# Substitutions in a minibinder against an ANTAR domain-containing protein

The target was an ANTAR domain-containing protein from Pedococcus sp. 5OH_020.

Target sequence: MDPKEHRTEELTDEVLADEITLLGELMASAAAAGRPLTQAEVDQALGLADRADDVRERLDEHAVVERATGYIAETRGLDMSQARSVLRAAAAEAGVAEVDAAREVLKGPSLASREPRE

Starting binder sequence: SSSSRRRAYVREQIESIRELGQEEIDKAEELKKRMPGEPRIQRQLERAKEKIREAVEEQVEEIKRRAAQ

Folding the sequences together gives this model.
């Protein structure tokens, strides 16, 4: 089996520009070489705990956006897709990230009252 | 504006949160399968999955709490 063929086929098939995929390739390479992991390889693998903290932040932000979307949907009689468009437009008009607009919607009416549909 | 429609909105919010969390858990599980001979790294991957599950449940409980108001 050609080593280039093995690596190239795996990369073209499932590589998603993801740290998890890269770490998996490093581990497979170390196992194929029959050698222990270097400290750098161990450190990179341990950095995945920090990735879990990043996922927590992403979940928190996503939940805020979904809650604001639900609030808009309920108060305006819209479905969630329509409410999501309303929130996105509010963020664009205010010049802020979507999660920031969502936080303002959930705090009170000031950002929601700034919406053109108002 | 009925309670049925409100329950549907809440269900969609919860489902969306759980799907995002599950995607990240699946990534961690896939990586764990690629490293069968490294118990320290496998323990860290299990901890990451646990942290993600915890974060999901926290957000689900927050969504439910807000909906009850």

All structures and outcomes here were computed by prediction, and none was measured in an assay.

## The flanks of the binding face

The first variant carried I63V in the binder's second helix, where Ile63 had no stable target contact. Predicted affinity after I63V stood below that of the running best, then the starting design. The variant could not be placed on the target reliably, so contacts did not explain the cost of losing one methyl group. Ile63 stayed.

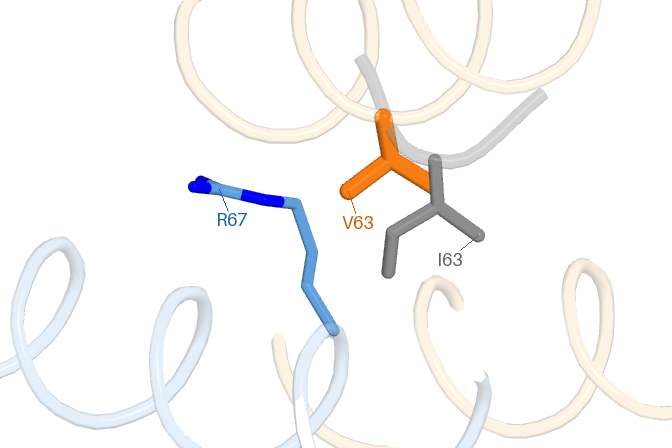
I63V is shown near target Arg67, with the old side chain gray, the new one orange and the target residue blue. The close-ups each come from a single predicted structure, whose polar contacts are dashed; the text follows the consensus of the predictions, so the two can differ.

E24Q and R34A were made together in the first helix. Binder Glu24 had rested against target Val55 and formed a salt bridge with Arg58, while binder Arg34 had touched target Gly24. Modelled binding strength seemed lower than for the running best, and both were dropped. No dependable bound arrangement emerged. Neutral glutamine could not have kept the salt bridge, a plausible cause, but neither substitution was tested alone.

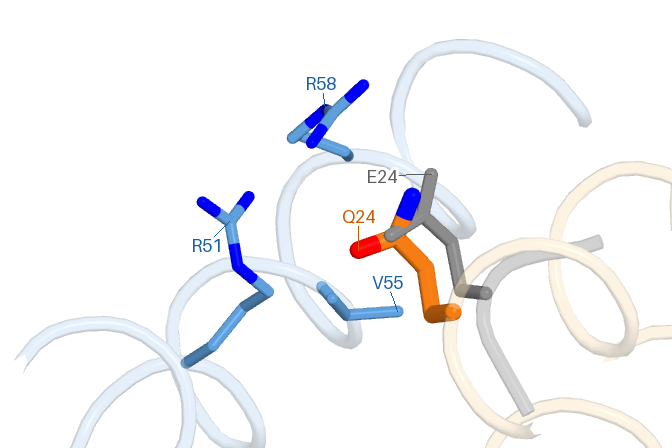
E24Q is shown with target Arg51, Val55 and Arg58.

L31V shortened a first-helix leucine that had only grazed target Ile20. The predicted binding outlook was likely neutral, and Leu31 stayed. Binder Val31 met target Met27, while the salt bridge from binder Lys51 to target Asp53 disappeared. The gain and loss may have offset each other.

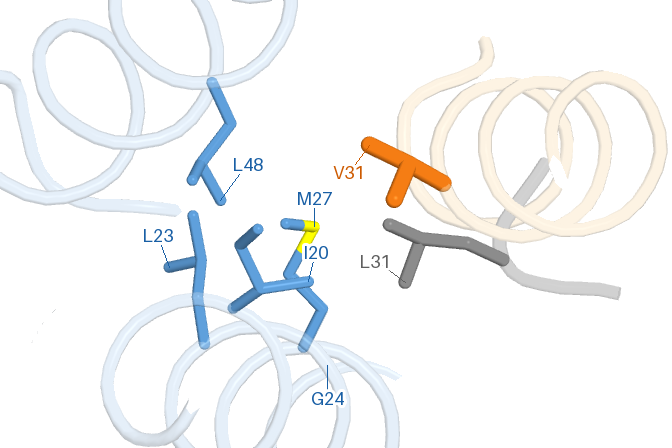
L31V is shown with target Ile20, Leu23, Gly24, Met27 and Leu48.

R6E reversed a charge early in the first helix, where Arg6 had formed a salt bridge with target Glu74. Computed affinity stood level with that of the running best, which kept Arg6. Binder Glu6 hardly reached Glu74, but the binder shifted, bringing its Ile17 and Gln59 against target Leu59 and its Ile41 against target Leu26. Either the bridge mattered little or the new packing made up for it.

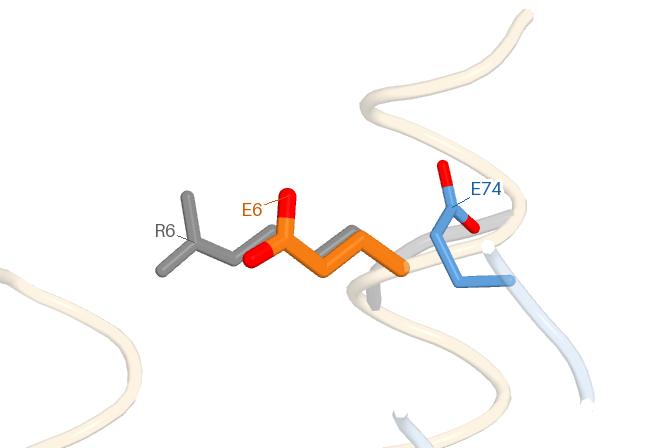
R6E is shown with target Glu74, the old binder overlaid on the new pose.

## The central helix and the surface around target Met80

L20F in the first helix was paired with A55G in the second. Binder Leu20 had lain against target Leu59 and His62, and binder Ala55 against target Arg56. Predicted binding strength seemed higher than for the running best, and both substitutions were carried forward.

Binder Phe20 kept the leucine's partners and added target Arg58, whereas binder Gly55 only brushed target Arg56 and Leu59. A broad aromatic ring could plausibly cover more of this patch, including the arginine's long side chain, although its effect was not separated from that of A55G.

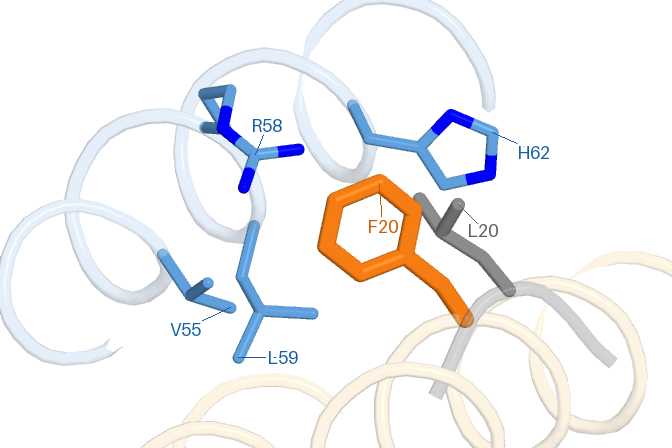
L20F is shown with target Val55, Arg58, Leu59 and His62.

E12K reversed the charge of a first-helix glutamate that had leaned on target Met80. The computed binding outlook was likely neutral, so Glu12 remained. Binder Lys12 also touched Met80, and binder Ser16 gained a hydrogen bond to target Glu66. Contact with methionine probably relied on the hydrocarbon stretch that glutamate and lysine share.

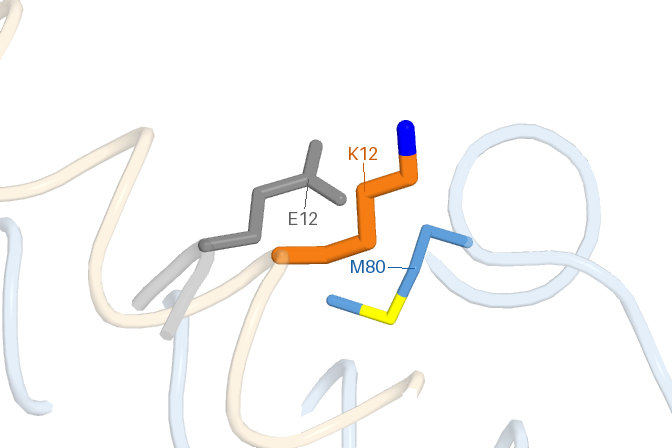
E12K is shown with target Met80.

Y9H, Q13M and S16E changed successive turns of the first helix. Binder Tyr9 had hydrogen-bonded to the backbone of target Ala73 and Leu78 and lain against Ala73, Glu74 and Met80. Binder Gln13 and Ser16 had both touched target Glu66, with Ser16 also hydrogen-bonding to target His62. Predicted affinity stood far below that of the running best, and the variant was discarded.

Binder His9 kept the Leu78 bond and the packing with Ala73 and Met80, and hydrogen-bonded to Glu74. Binder Met13 met target Glu66, Gly70 and Met80. Binder Glu16 lacked the His62 bond and pressed a negative charge against Glu66. That repulsion was a likely contributor, but the three effects could not be separated.

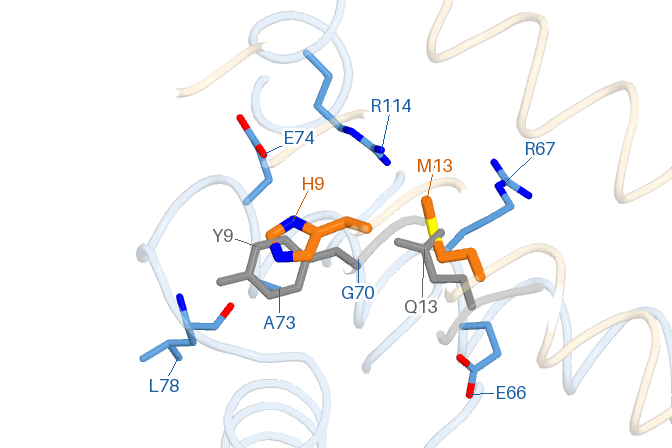
Y9H and Q13M are shown with target residues including Glu66, Gly70, Ala73, Glu74 and Leu78.

Y9N alone replaced binder Tyr9, with its backbone hydrogen bonds and its packing against target Ala73, Glu74 and Met80. Modelled binding strength seemed higher than for the running best, and Y9N was adopted. Binder Asn9 retained the bond to the target's Leu78 backbone and sat against Asp79 and Met80, while binder Gln13 moved from target Glu66 to Met80. A compact amide may have fitted this target loop better than the bulky ring while still satisfying its backbone.

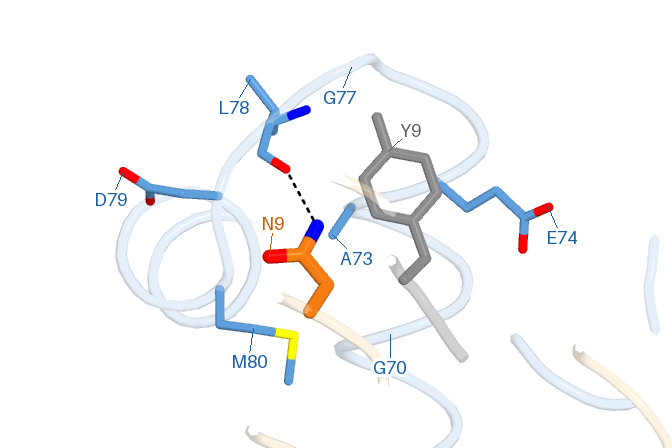
Y9N is shown with target residues including Ala73, Glu74, Leu78, Asp79 and Met80.

## Along the binder's second helix

S2P was combined with Q44E. Binder Ser2 had no persistent partner, and binder Gln44 had touched target Ala49. The predicted binding outlook was likely neutral, and neither was kept. Binder Pro2 remained free of the target, while binder Glu44 met target Leu46 and approached the like-charged Asp43. Any repulsion was apparently tolerated at this edge.

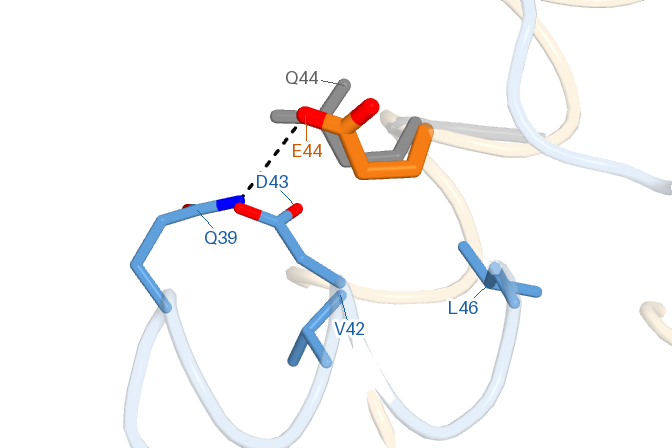
Q44E is shown with target Gln39, Val42, Asp43 and Leu46, the old binder overlaid on the new pose.

Q44E was then made alone, again replacing the glutamine beside target Ala49. Expected affinity stood level with that of the running best, so Gln44 stayed. This time binder Glu44 only skimmed target Leu48. The changing partners suggested a loosely held position.

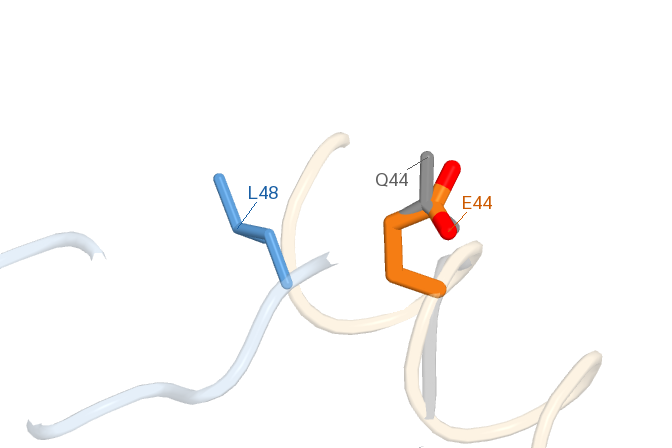
Q44E is shown with target Leu48, the old binder overlaid on the new pose.

L31Y in the first helix accompanied A48V and Q59N in the second. Binder Leu31 had faintly touched target Leu23 and Leu48, and binder Ala48 had just reached target Ala52. Binder Gln59 had hydrogen-bonded to target Asp60 and rested on Ala63. Computed binding strength seemed higher than for the running best, and all three were carried forward.

Binder Tyr31 had no lasting contact, Val48 settled against target Ala52, and Asn59 preserved the glutamine's interactions. The binder also shifted, giving its Glu12 a salt bridge to target Arg84 and bringing its Lys51 against Ala52. Valine may have filled space over the small alanine, and the shorter amide may have allowed a closer approach, but no substitution was isolated.

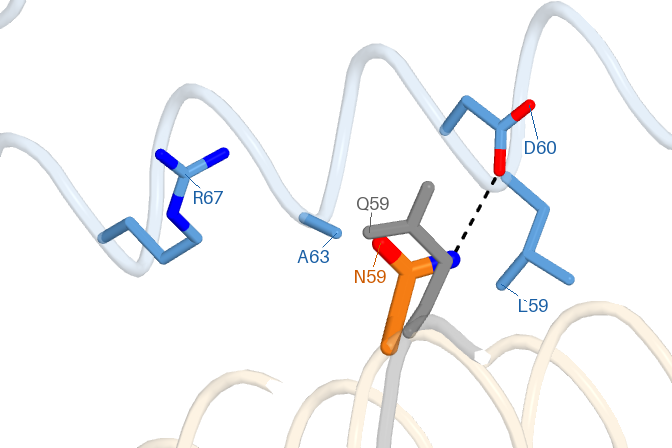
Q59N is shown with target Leu59, Asp60, Ala63 and Arg67.

I63V was tried on this running best, in which binder Ile63 lay against target Arg67. The modelled binding outlook was likely neutral, and Ile63 stayed. Valine kept the Arg67 contact, so the extra methyl seemed dispensable here. The same substitution had been unfavorable in the starting design, suggesting that its effect depended on the rest of the binder.

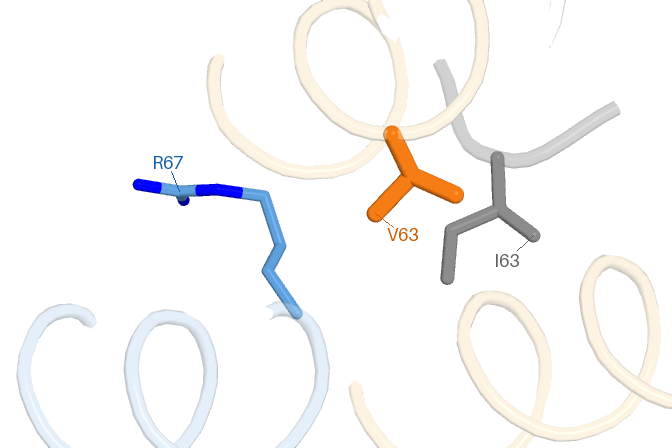
I63V is shown with target Arg67.

E19R, Q44E and I63V came together. Binder Glu19, in the first helix, had no regular partner, while binder Gln44 and Ile63 had touched target Leu48 and Arg67, respectively. Predicted affinity stood level with that of the running best, and none was retained. Binder Arg19 stayed off the target, and Val63 still met Arg67. Binder Glu44 lay against target Ala49 near Asp50, where water may have screened the like charges.

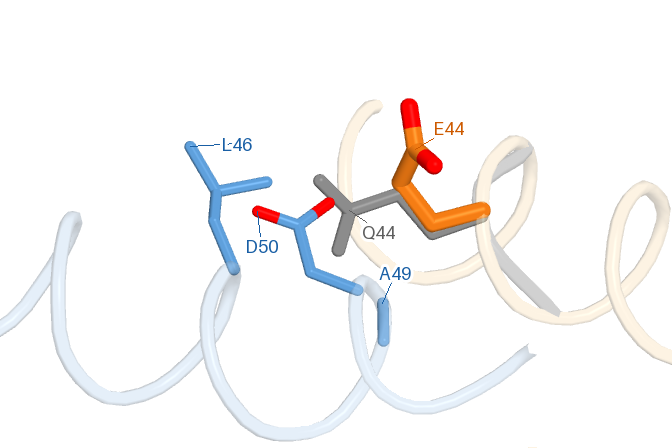
Q44E is shown with target Leu46, Ala49 and Asp50, the old binder overlaid on the new pose.

## The binder's amino terminus and the rim

S2P was made alone, at a serine with no stable target contact. Expected binding strength seemed level with the running best, which kept Ser2. Pro2 found no partner either, but the binder shifted: its Ile41 met target Leu46, and its Glu12 lost the bridge to target Arg84. Proline was probably tolerated because it disturbs a helix little at the very beginning.

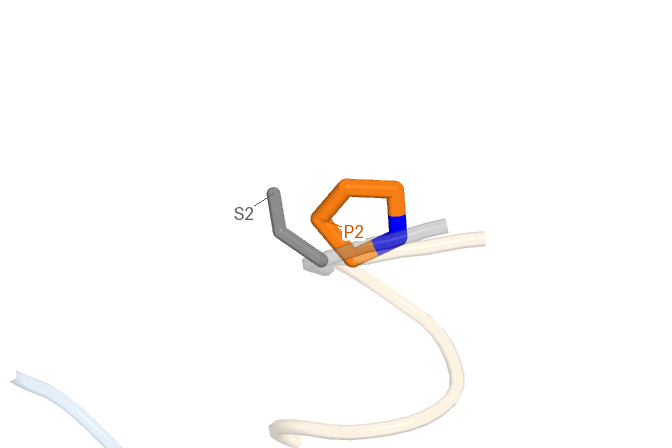
S2P is shown with the old binder overlaid on the new pose and no target residue close enough to draw.

R5L replaced a first-helix arginine that had rested on target Gly77. The predicted binding outlook was likely neutral, and Arg5 stayed. The binder moved, and its Leu5 touched target Asp79 instead. Trading one loop contact for another suggested that this position did not need a positive charge.

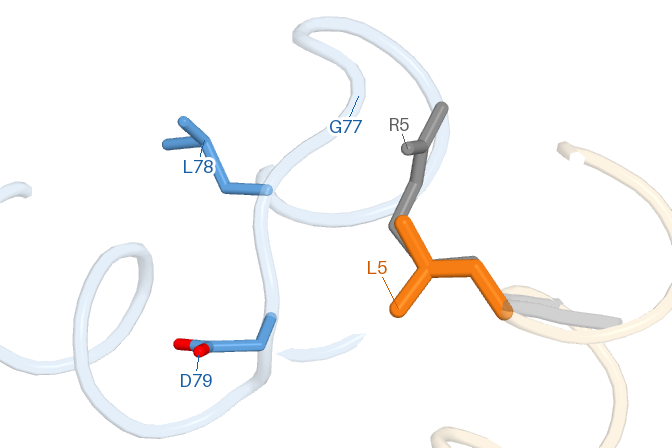
R5L is shown with target Gly77, Leu78 and Asp79, the old binder overlaid on the new pose.

S4E, R18E and Q44E made the binder more acidic. Its first-helix Ser4 and Arg18 had no consistent partners, and its Gln44 had touched target Leu48. Computed affinity stood level with that of the running best, and none was kept. In a shifted arrangement, binder Glu44 met target Ala49 and binder Tyr31 reached target Leu48. Binder Glu4 and Glu18 remained unengaged, which probably explained why their charge mattered little.

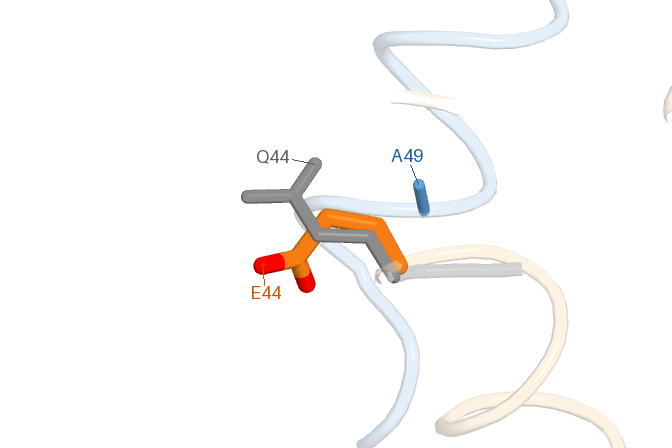
Q44E is shown with target Ala49, the old binder overlaid on the new pose.

## The whole interface

The overall best design carried Y9N, L20F, L31Y, A48V, A55G and Q59N. Its predicted binding was far better than that of the start, and its interface was modelled with confidence.

Final binder sequence: SSSSRRRANVREQIESIREFGQEEIDKAEEYKKRMPGEPRIQRQLERVKEKIREGVEENVEEIKRRAAQ

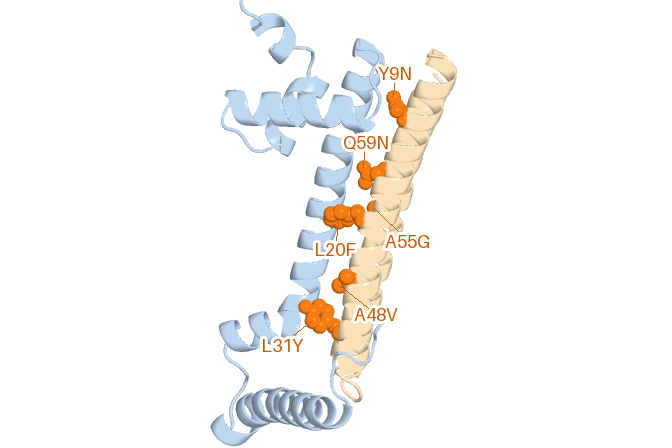
The final complex is shown with the target pale blue, the binder pale orange and the side chains that differ from the start as orange spheres.

The predictions favored a nonpolar strip along the target's central helix: binder Phe20 over target Arg58, Leu59 and His62, and binder Ile17, Val48, Ile52 and Val56 against target Ala63, Ala52, Val55 and Leu59, respectively. The larger side chains at 20 and 48 both arrived with other substitutions, so their benefit remained an inference. The clearest single preference was for asparagine over tyrosine at binder position 9, bonded to the target's Leu78 backbone.

Around that strip, the favored design matched polar partners. Its small Ser16 hydrogen-bonded to target His62 and Glu66, and its Asn59 to target Asp60. Binder Glu24, Lys51 and Glu58 paired with target Arg58, Asp53 and Arg56. Binder positions 2, 4, 5, 6, 12, 18, 19 and 44 tolerated the substitutions tried without gain, and isoleucine was the safer choice at 63. On the evidence of combined substitutions, the predictions favored avoiding an acid at binder position 16, beside target Glu66, and keeping the one at position 24, opposite target Arg58.